Engineer: The target is a four helix bundle protein from Gemmatimonas sp., with this sequence: MQNPTNLQVYHRAIDFAAAVHRLARRIRTADAPGLANQLARAAASIPANIAEGVGHPNPGRCPFHLGVAIASGFEVETHLRLARKIGCAVGTLDPVLDELDQIRRMLYTLREYNIRRLGRGTGAPDGAPLMTRQGAGRRGSGSGGKSLPPSP

The starting minibinder is: MVEELDELFPDYREHFPERFEEARRKIEAGEFDEDLLAIAMHMAGFAVAMGNLKMQRFMEKIADEMEANGVDVSDYEIVQEVRERVRRAEQ

Backbone model:
């Protein structure tokens, strides 16, 4: 069990969620019913699942929760791009989308790291033994980390 | 298609039951529209994060159906990533 406050990606995800929350408050409900709430909720899910994953007393749960954080990141991107397409977004979204991309890259790396730490009966985290034998099997190398350079 | 969804996404159903049931309803009804979009992208992100190629192939089918129904999804990074990963696996 780790303290999430020691992780750079957690603090960046908190700041990101706050920025998205402020953006969401400026979305007019009449133009896009429910979009602002869905956007804010998806953004808050990112740091929440980082904390739940790394803070979980069972370390086998960490890769799953980090996967949920990653999925929530793609949901946030979808809401942001939809808000832009229907014209209800205020200001430019490029810096927000860029920060999201960086957070997702860090999450892939962190997830891969945690899979390797579980994986005494598992292959290396690279392409060929792409997943741990215990948790993920040996399949898609795209499960976190692999598609991103290492190092938070 | 819903049979494949039910088979491939049980963990998603467990953790996101409302999203799963709404996606299931729309897929069963053939409603590949913008109301499905955010759920589909979330499911695709989950599929990639889990590293499950069968889930990713399913999400590629969903993306193709959305485009066939007039919803342009080609600009979403997760769609580009799913299509690339599936293409690589088929080589």
């Amino acid at each position: 069990m780790q303290n999430p406050t020691n992780l750079q990606v957690y603090h960046r995800a908190i700041d990101f969620a706050a920025a998205v929350h402020r953006l969401a408050r400026r979305i007019r409900t009449a133009d896009a019913p429910g979009l602002a709430n869905q956007l804010a909720r998806a953004a808050a899910s990112i740091p929440a699942n980082i904390a739940e994953g790394v803070g979980h007393p069972n370390p086998g749960r960490c890769p799953f929760h980090l996967g949920v954080a990653i999925a929530s990141g793609f949901e946030v991107e979808t809401h942001l791009r939809l808000a832009r397409k229907i014209g209800c977004a205020v200001g430019t979204l490029d810096p927000v989308l860029d920060e999201l991309d960086q957070i997702r890259r860090m999450l892939y790396t962190l997830r891969e790291y945690n899979i390797r730490r579980l994986g005494r009966g598992t292959g290396a985290p690279d392409g060929a033994p792409l997943m741990t034998r215990q948790g993920a099997g040996r399949r898609g190398s795209g499960s976190g980390g692999k598609s991103l350079p290492p190092s938070p | 298609m819903v049979e494949e969804l039910d088979e491939l996404f049980p963990d998603y159903r467990e953790h996101f039951p409302e999203r799963f049931e709404e996606a299931r309803r729309k897929i069963e009804a053939g409603e590949f529209d913008e109301d499905l979009l955010a759920i589909a992208m979330h499911m695709a992100g989950f599929a990639v994060a889990m590293g499950n190629l069968k889930m990713q192939r399913f999400m590629e089918k969903i993306a193709d159906e959305m485009e066939a129904n007039g919803v342009d999804v080609s600009d979403y990074e997760i769609v580009q990533e799913v299509r690339e990963r599936v293409r690589r696996a088929e080589q």

How does it sit on the target?

Analyst: All structures and outcomes here are computed, and none is measured. The binder's fourth helix lies against a helical face of the target: Leu37 and Met41 meet target Thr78, His42 meets target Ala71 and Glu75, and Ala49 fits against target Gly67 and Ile70. Binder His15, Phe46 and Met50 gather around target Phe64. Farther along, binder Tyr76 rests on target Thr78 and Arg81, and binder Ile78 on target Phe74.

Engineer: Does the Leu53Gln/Tyr76Lys/Ile78Val design enhance binding to the target?

Analyst: No, it greatly reduces predicted binding, and no reliable pose emerges. Binder Leu53 has no steady contact to lose, whereas Tyr76 and Ile78 both lie against the target. Putting a positive lysine beside target Arg81 is a plausible cause, though the three mutations aren't separated.

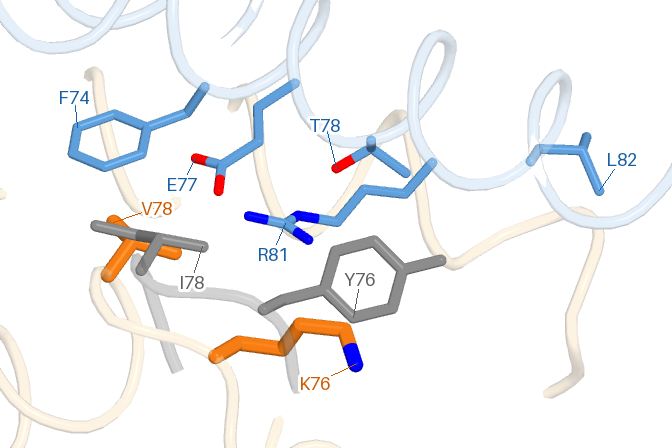
Tyr76Lys and Ile78Val near target Phe74, Thr78 and Arg81, with old side chains gray, new ones orange and target residues blue. These views use one predicted model apiece and draw its polar contacts as dashes; only those that persist from model to model count as bonds in the text.

Engineer: Is Ala38Arg/Tyr76Lys tolerated without loss of affinity?

Analyst: No, predicted affinity falls sharply, and the binder can't be placed with confidence. Its small Ala38 only grazes target Glu75, Thr78 and His79, so arginine may crowd that space. Tyr76Lys is again a suspect.

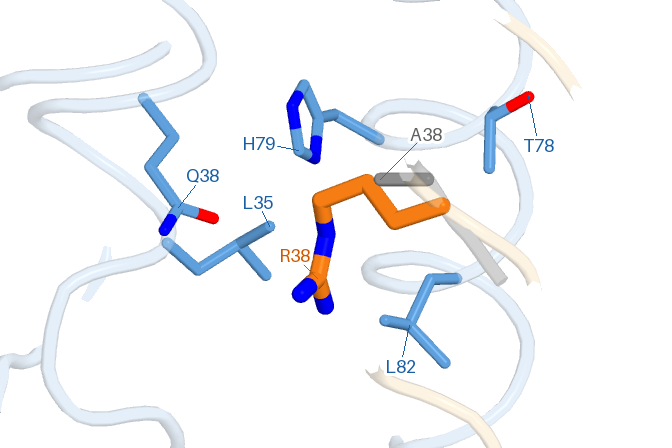
Ala38Arg laid onto the earlier design's pose, near target Thr78, His79 and Leu82.

Engineer: Say whether Ala38Gln hurts or helps binding.

Analyst: It hurts predicted binding. This mutation alone turns a light touch near target Thr78 and His79 into an uncertain pose. I infer that a residue with little contact can still matter because it is small enough to let the helices approach.

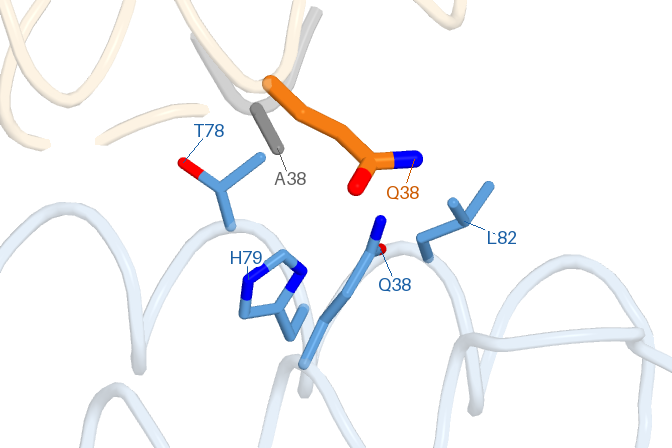
Ala38Gln beside target Gln38, Thr78, His79 and Leu82.

Engineer: Does Glu77Ser compromise recognition of the target?

Analyst: No, predicted recognition improves, and this becomes the running best. The binder's glutamate forms a salt bridge with target Arg104, but also sits near the target's negative Glu77 and Asp101. Serine instead hydrogen bonds to target Glu77 and Arg104, with a backbone bond to that glutamate too. The pose shifts, and binder Glu81 gains a hydrogen bond to target Tyr108. Less repulsion and the new bonds probably outweigh the lost bridge.

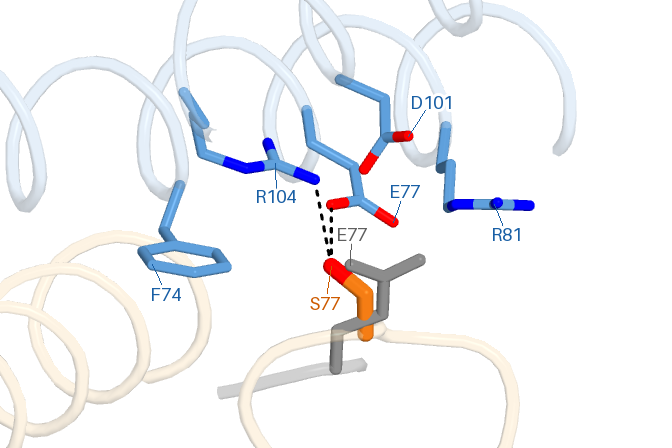
Binder Glu77Ser among target Glu77, Asp101 and Arg104.

Engineer: Does adding Asp75Glu/Ile78Val enhance binding?

Analyst: Yes, it greatly enhances predicted binding, and both mutations are carried forward. Binder Asp75 hardly reaches target Arg81, while glutamate, one carbon longer, lies against it and forms a salt bridge. Binder Val78 keeps isoleucine's contact with target Phe74, which binder Ser77 now touches too. The longer reach is an attractive explanation, but valine may contribute.

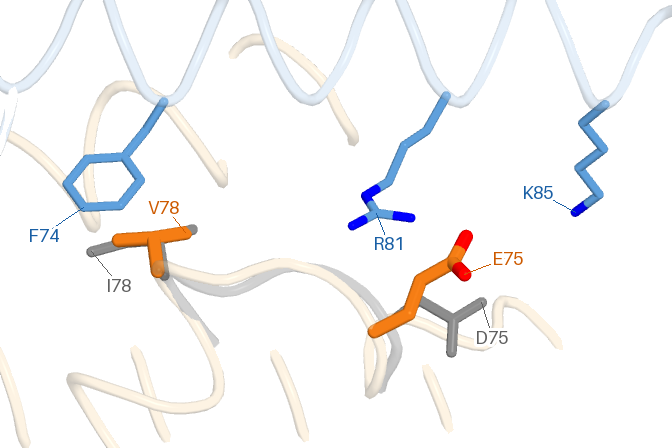
Asp75Glu and Ile78Val with target Phe74, Arg81 and Lys85.

Engineer: Is Glu75Gln/Glu81Ala tolerated without loss of affinity?

Analyst: No, predicted affinity is lost. Binder Gln75 still touches target Arg81 but has no charge for a salt bridge. Binder Ala81 gives up both the packing and the hydrogen bond with target Tyr108, and the pose moves. Either loss could account for the decline.

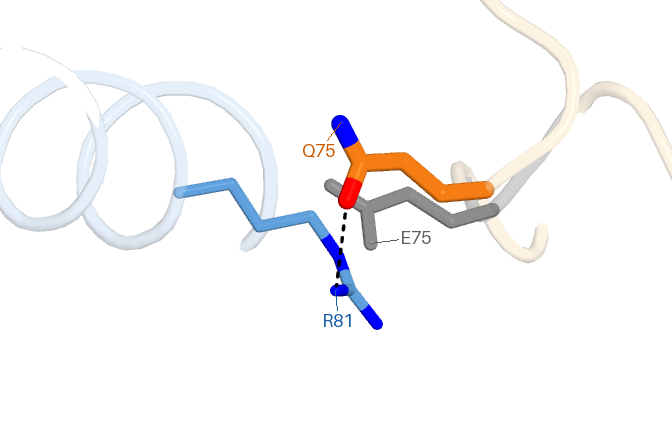
Binder Glu75Gln beside target Arg81.

Engineer: Does Phe46Trp/Met50Trp/Val78Leu hurt or help?

Analyst: It hurts predicted binding badly. Both tryptophans still meet target Phe64, and leucine still meets target Phe74. However, binder position 50 loses target Gly67, and binder Ala49 loses target Gly67 and Ile70. The extra bulk may prop the binder off the shallow surface around that glycine.

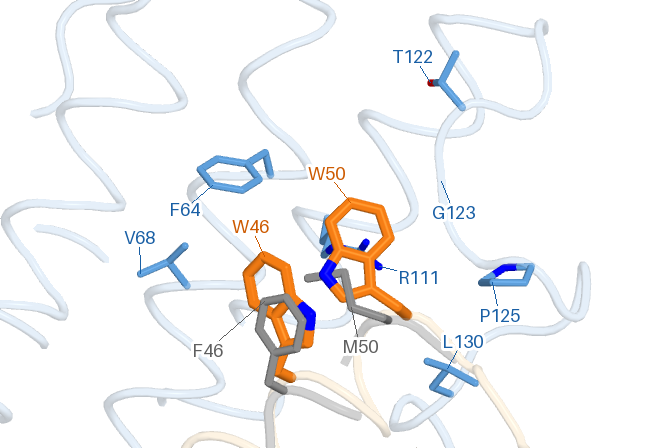
Phe46Trp and Met50Trp near target Phe64, Val68 and Arg111.

Engineer: Does His42Asn/Tyr76Met compromise recognition?

Analyst: Yes, modelled recognition is compromised. Binder Asn42 keeps histidine's contacts and adds a hydrogen bond to target Glu75, while binder Met76 still covers target Thr78 and Arg81. Elsewhere, the salt bridge to target Arg81 and the hydrogen bond to target Tyr108 disappear. Flexible methionine may be a poor substitute for a flat ring, but the contacts don't settle it.

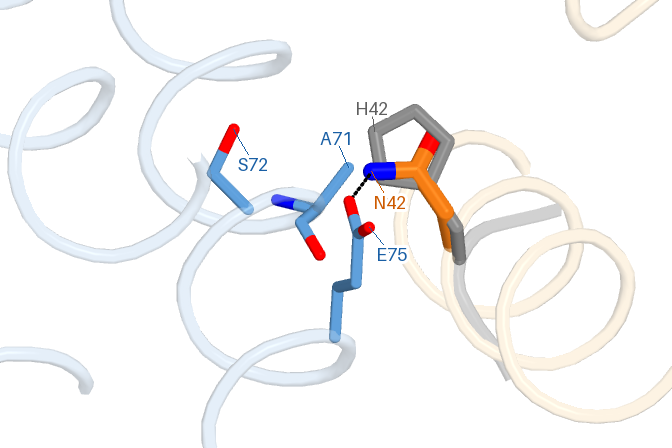
His42Asn with target Ala71, Ser72 and Glu75.

Engineer: Does the His15Asn/Glu75Arg design enhance binding?

Analyst: No, it reduces predicted binding. Binder position 15 stays in touch with target Phe64, but binder Arg75 replaces a salt bridge with a positive charge next to target Arg81. That repulsion is the likelier cause.

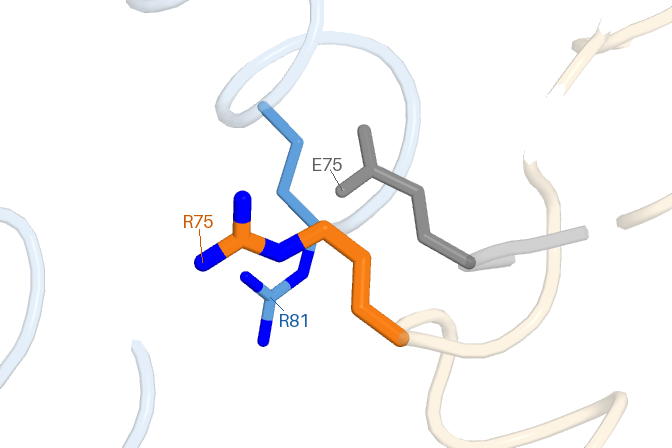
Binder Glu75Arg beside target Arg81.

Engineer: Is Glu34Ala tolerated without loss of affinity?

Analyst: Yes, with predicted affinity about unchanged. Binder Glu34 only brushes target Lys85, and alanine makes no lasting contact, so little seems to be at stake. The running best keeps its glutamate.

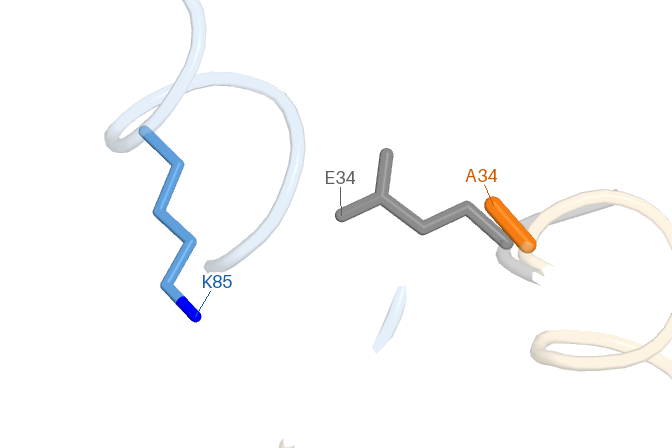
Glu34Ala near target Lys85.

Engineer: Say whether Phe16Gln/His42Asn/Lys61Glu hurts or helps.

Analyst: It helps predicted binding, and all three join the running best. Binder Asn42 again hydrogen bonds to target Glu75. Binder Gln16 gives up phenylalanine's contact with target Val68, and binder position 61 has no steady contact before or after. The binder's Asp11, His15 and Met50 gain contacts with target Phe64, Val68 and Arg111, respectively.

The bridge to target Arg81 and the bond to target Tyr108 vanish here too, so those losses alone don't explain the decline with His42Asn/Tyr76Met. Since His42Asn appears in both a worse and a better design, it can't take sole credit.

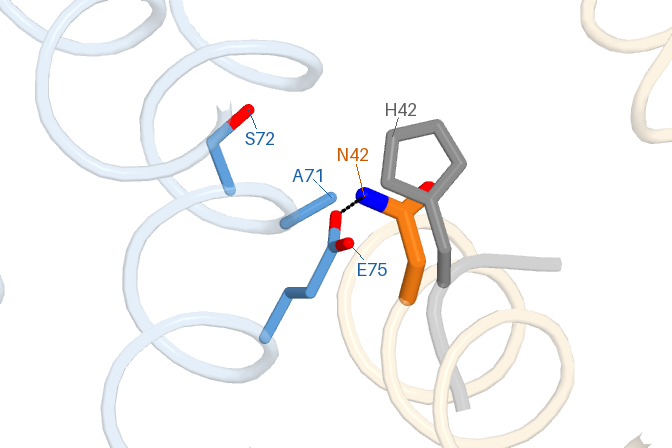
His42Asn near target Ala71, Ser72 and Glu75.

Engineer: Does Ala49Gly/Val78Asp/Arg85Tyr compromise recognition?

Analyst: Yes, predicted recognition suffers severely, leaving no dependable pose. Glycine removes the methyl group that meets target Gly67 and Ile70, and may loosen the binder's helix. Aspartate puts a charge where valine lies against target Phe74. Both look costly, while binder Arg85, which only skims target Tyr108, is harder to judge.

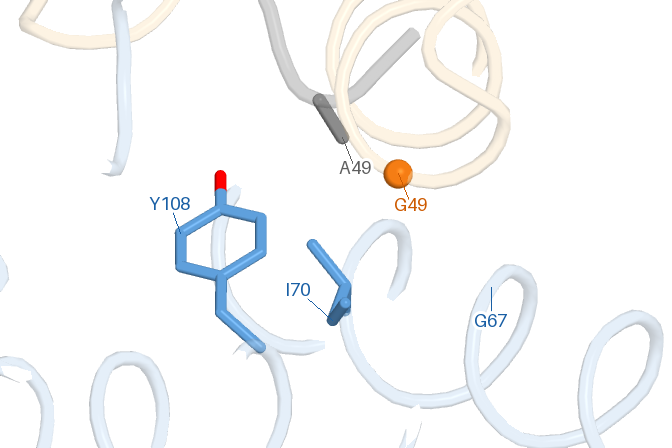
Ala49Gly with target Gly67, Ile70 and Tyr108.

Engineer: Does Gly51Leu/Glu75Leu/Ser77Asn enhance binding?

Analyst: No, it greatly reduces predicted binding, and the placement becomes uncertain. Binder Leu75 removes the negative charge beside target Arg81, and binder Asn77 may not reproduce serine's hydrogen bonds to target Glu77. Binder Gly51 has no steady target contact, but its loop may need glycine's backbone freedom. Any of these could be responsible.

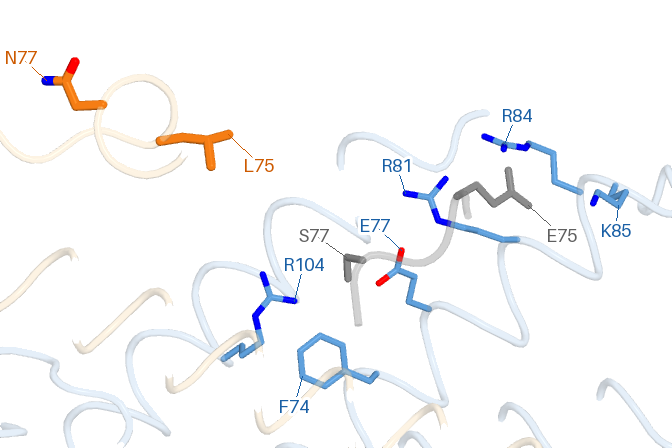
Glu75Leu and Ser77Asn laid onto the earlier design's pose, near target Glu77, Arg81 and Arg104.

Engineer: Is Ser77Thr tolerated without loss of affinity?

Analyst: Yes, computed affinity is essentially unchanged. Threonine also carries a hydroxyl and keeps the hydrogen bonds to target Glu77. It adds contact with target Phe74, and binder Glu81 regains its bond to target Tyr108, without a clear benefit. Serine stays in the running best.

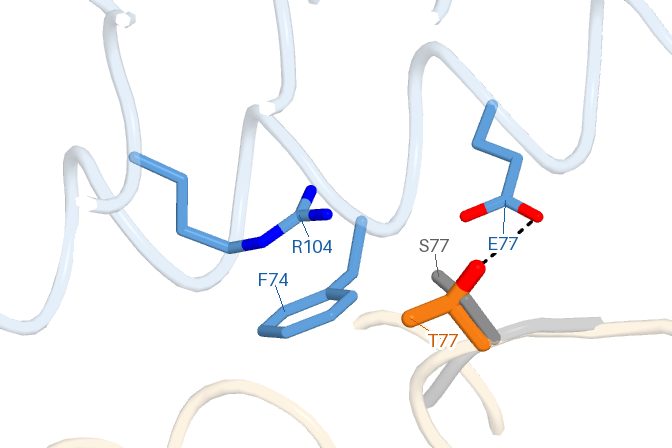
Ser77Thr with target Phe74, Glu77 and Arg104.

Engineer: Does Phe46Leu hurt or help?

Analyst: Neither, in the prediction, so phenylalanine stays. Leucine keeps the contact with target Phe64 and also reaches target Gly67 and Val68. Binder Asp11 gains a salt bridge to target Arg61, while binder Asn42 loses target Ala71 and binder Met50 loses target Gly67. The gains and losses appear to cancel.

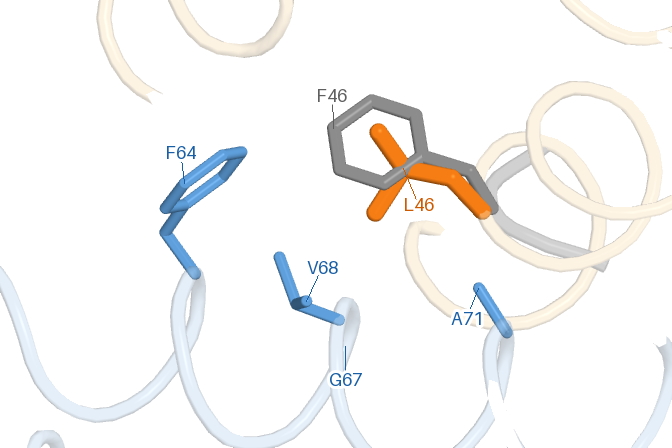
Phe46Leu among target Phe64, Gly67, Val68 and Ala71.

Engineer: Does His15Asp compromise recognition?

Analyst: No, predicted recognition is about the same. Binder His15 touches target Phe64 and Val68, and aspartate keeps only the first, suggesting that the second contact is dispensable. The mutation isn't carried forward.

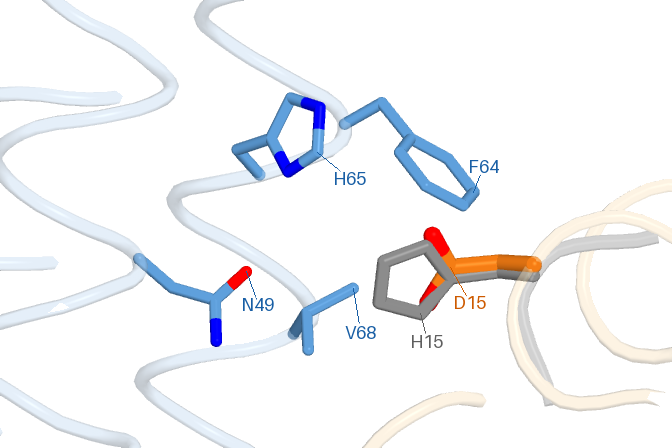
His15Asp near target Phe64, His65 and Val68.

Engineer: Does Ala38Gly/Asn42Leu/Val78Leu enhance binding?

Analyst: No, predicted binding drops steeply, with no trustworthy pose. Binder Leu42 can't make asparagine's hydrogen bond to target Glu75, and binder Gly38 may weaken the main contact helix. Val78Leu, facing target Phe74, appears in a second much poorer design, but never alone, so its share is unknown.

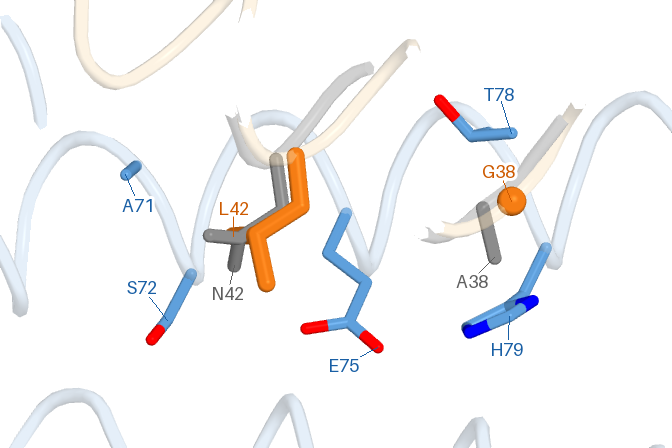
Asn42Leu and Ala38Gly with target Ala71, Glu75, Thr78 and His79.

Engineer: Is Met41Leu tolerated without loss of affinity?

Analyst: No, the predicted loss is large. Leucine still touches target Thr78, but the pose shifts. Binder Leu37 leaves that threonine, binder Asn42 leaves target Ala71, and binder Ser77 loses its backbone hydrogen bond to target Glu77. Branched leucine probably can't fit where slender methionine does, so a seemingly conservative swap disturbs contacts well beyond its own site.

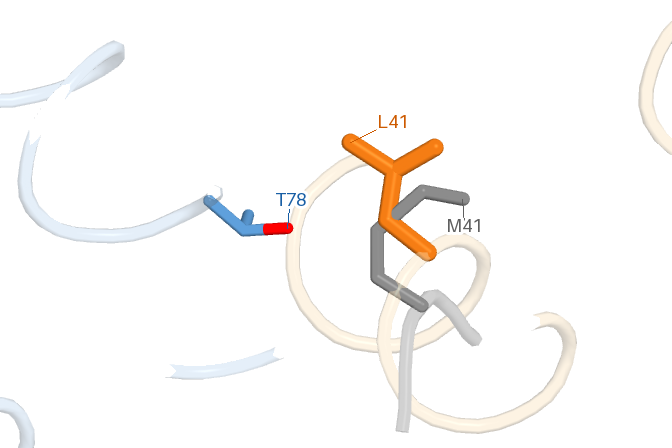
Met41Leu beside target Thr78.

Engineer: Which design is best overall?

Analyst: The one combining Phe16Gln/His42Asn/Lys61Glu/Asp75Glu/Glu77Ser/Ile78Val. Its predicted binding is far better than the starting design's, and its interface is modelled with confidence. Its sequence is: MVEELDELFPDYREHQPERFEEARRKIEAGEFDEDLLAIAMNMAGFAVAMGNLKMQRFMEEIADEMEANGVDVSEYSVVQEVRERVRRAEQ

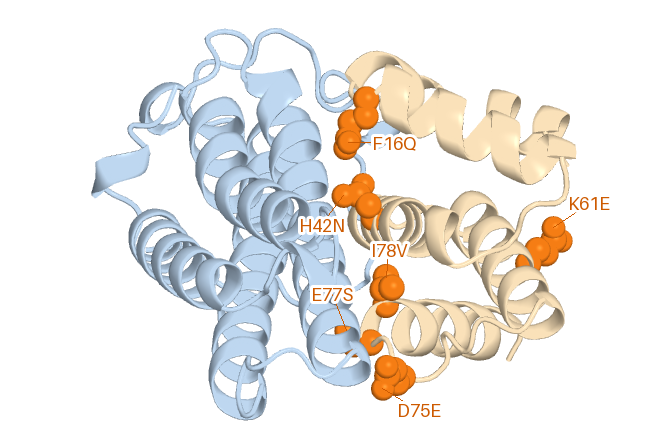
The whole final complex, with the target pale blue, the binder pale orange and side chains that differ from the start as orange spheres.

Engineer: What does this target want from a binder?

Analyst: The predictions favor a closely fitting binder helix, with small Ala38, unbranched Met41 against target Thr78, and probably Ala49 against target Gly67 and Ile70. Polar Asn42 on that helix suits target Glu75, and binder position 46 can cover target Phe64 with either phenylalanine or leucine.

Farther along the binder, they favor a small, neutral hydroxyl side chain at 77, serine or threonine, bonding to target Glu77. Less certainly, because the mutations come in groups, they favor binder Glu75 and Tyr76 around target Arg81, and compact, hydrophobic Val78 on target Phe74.

The clearest things to avoid in the binder are a long side chain at 38 and leucine at 41. Designs also fare worse in the predictions when they include positive charge near target Arg81, aspartate against target Phe74, paired tryptophans around target Phe64, or new glycines in the binder's contact helix.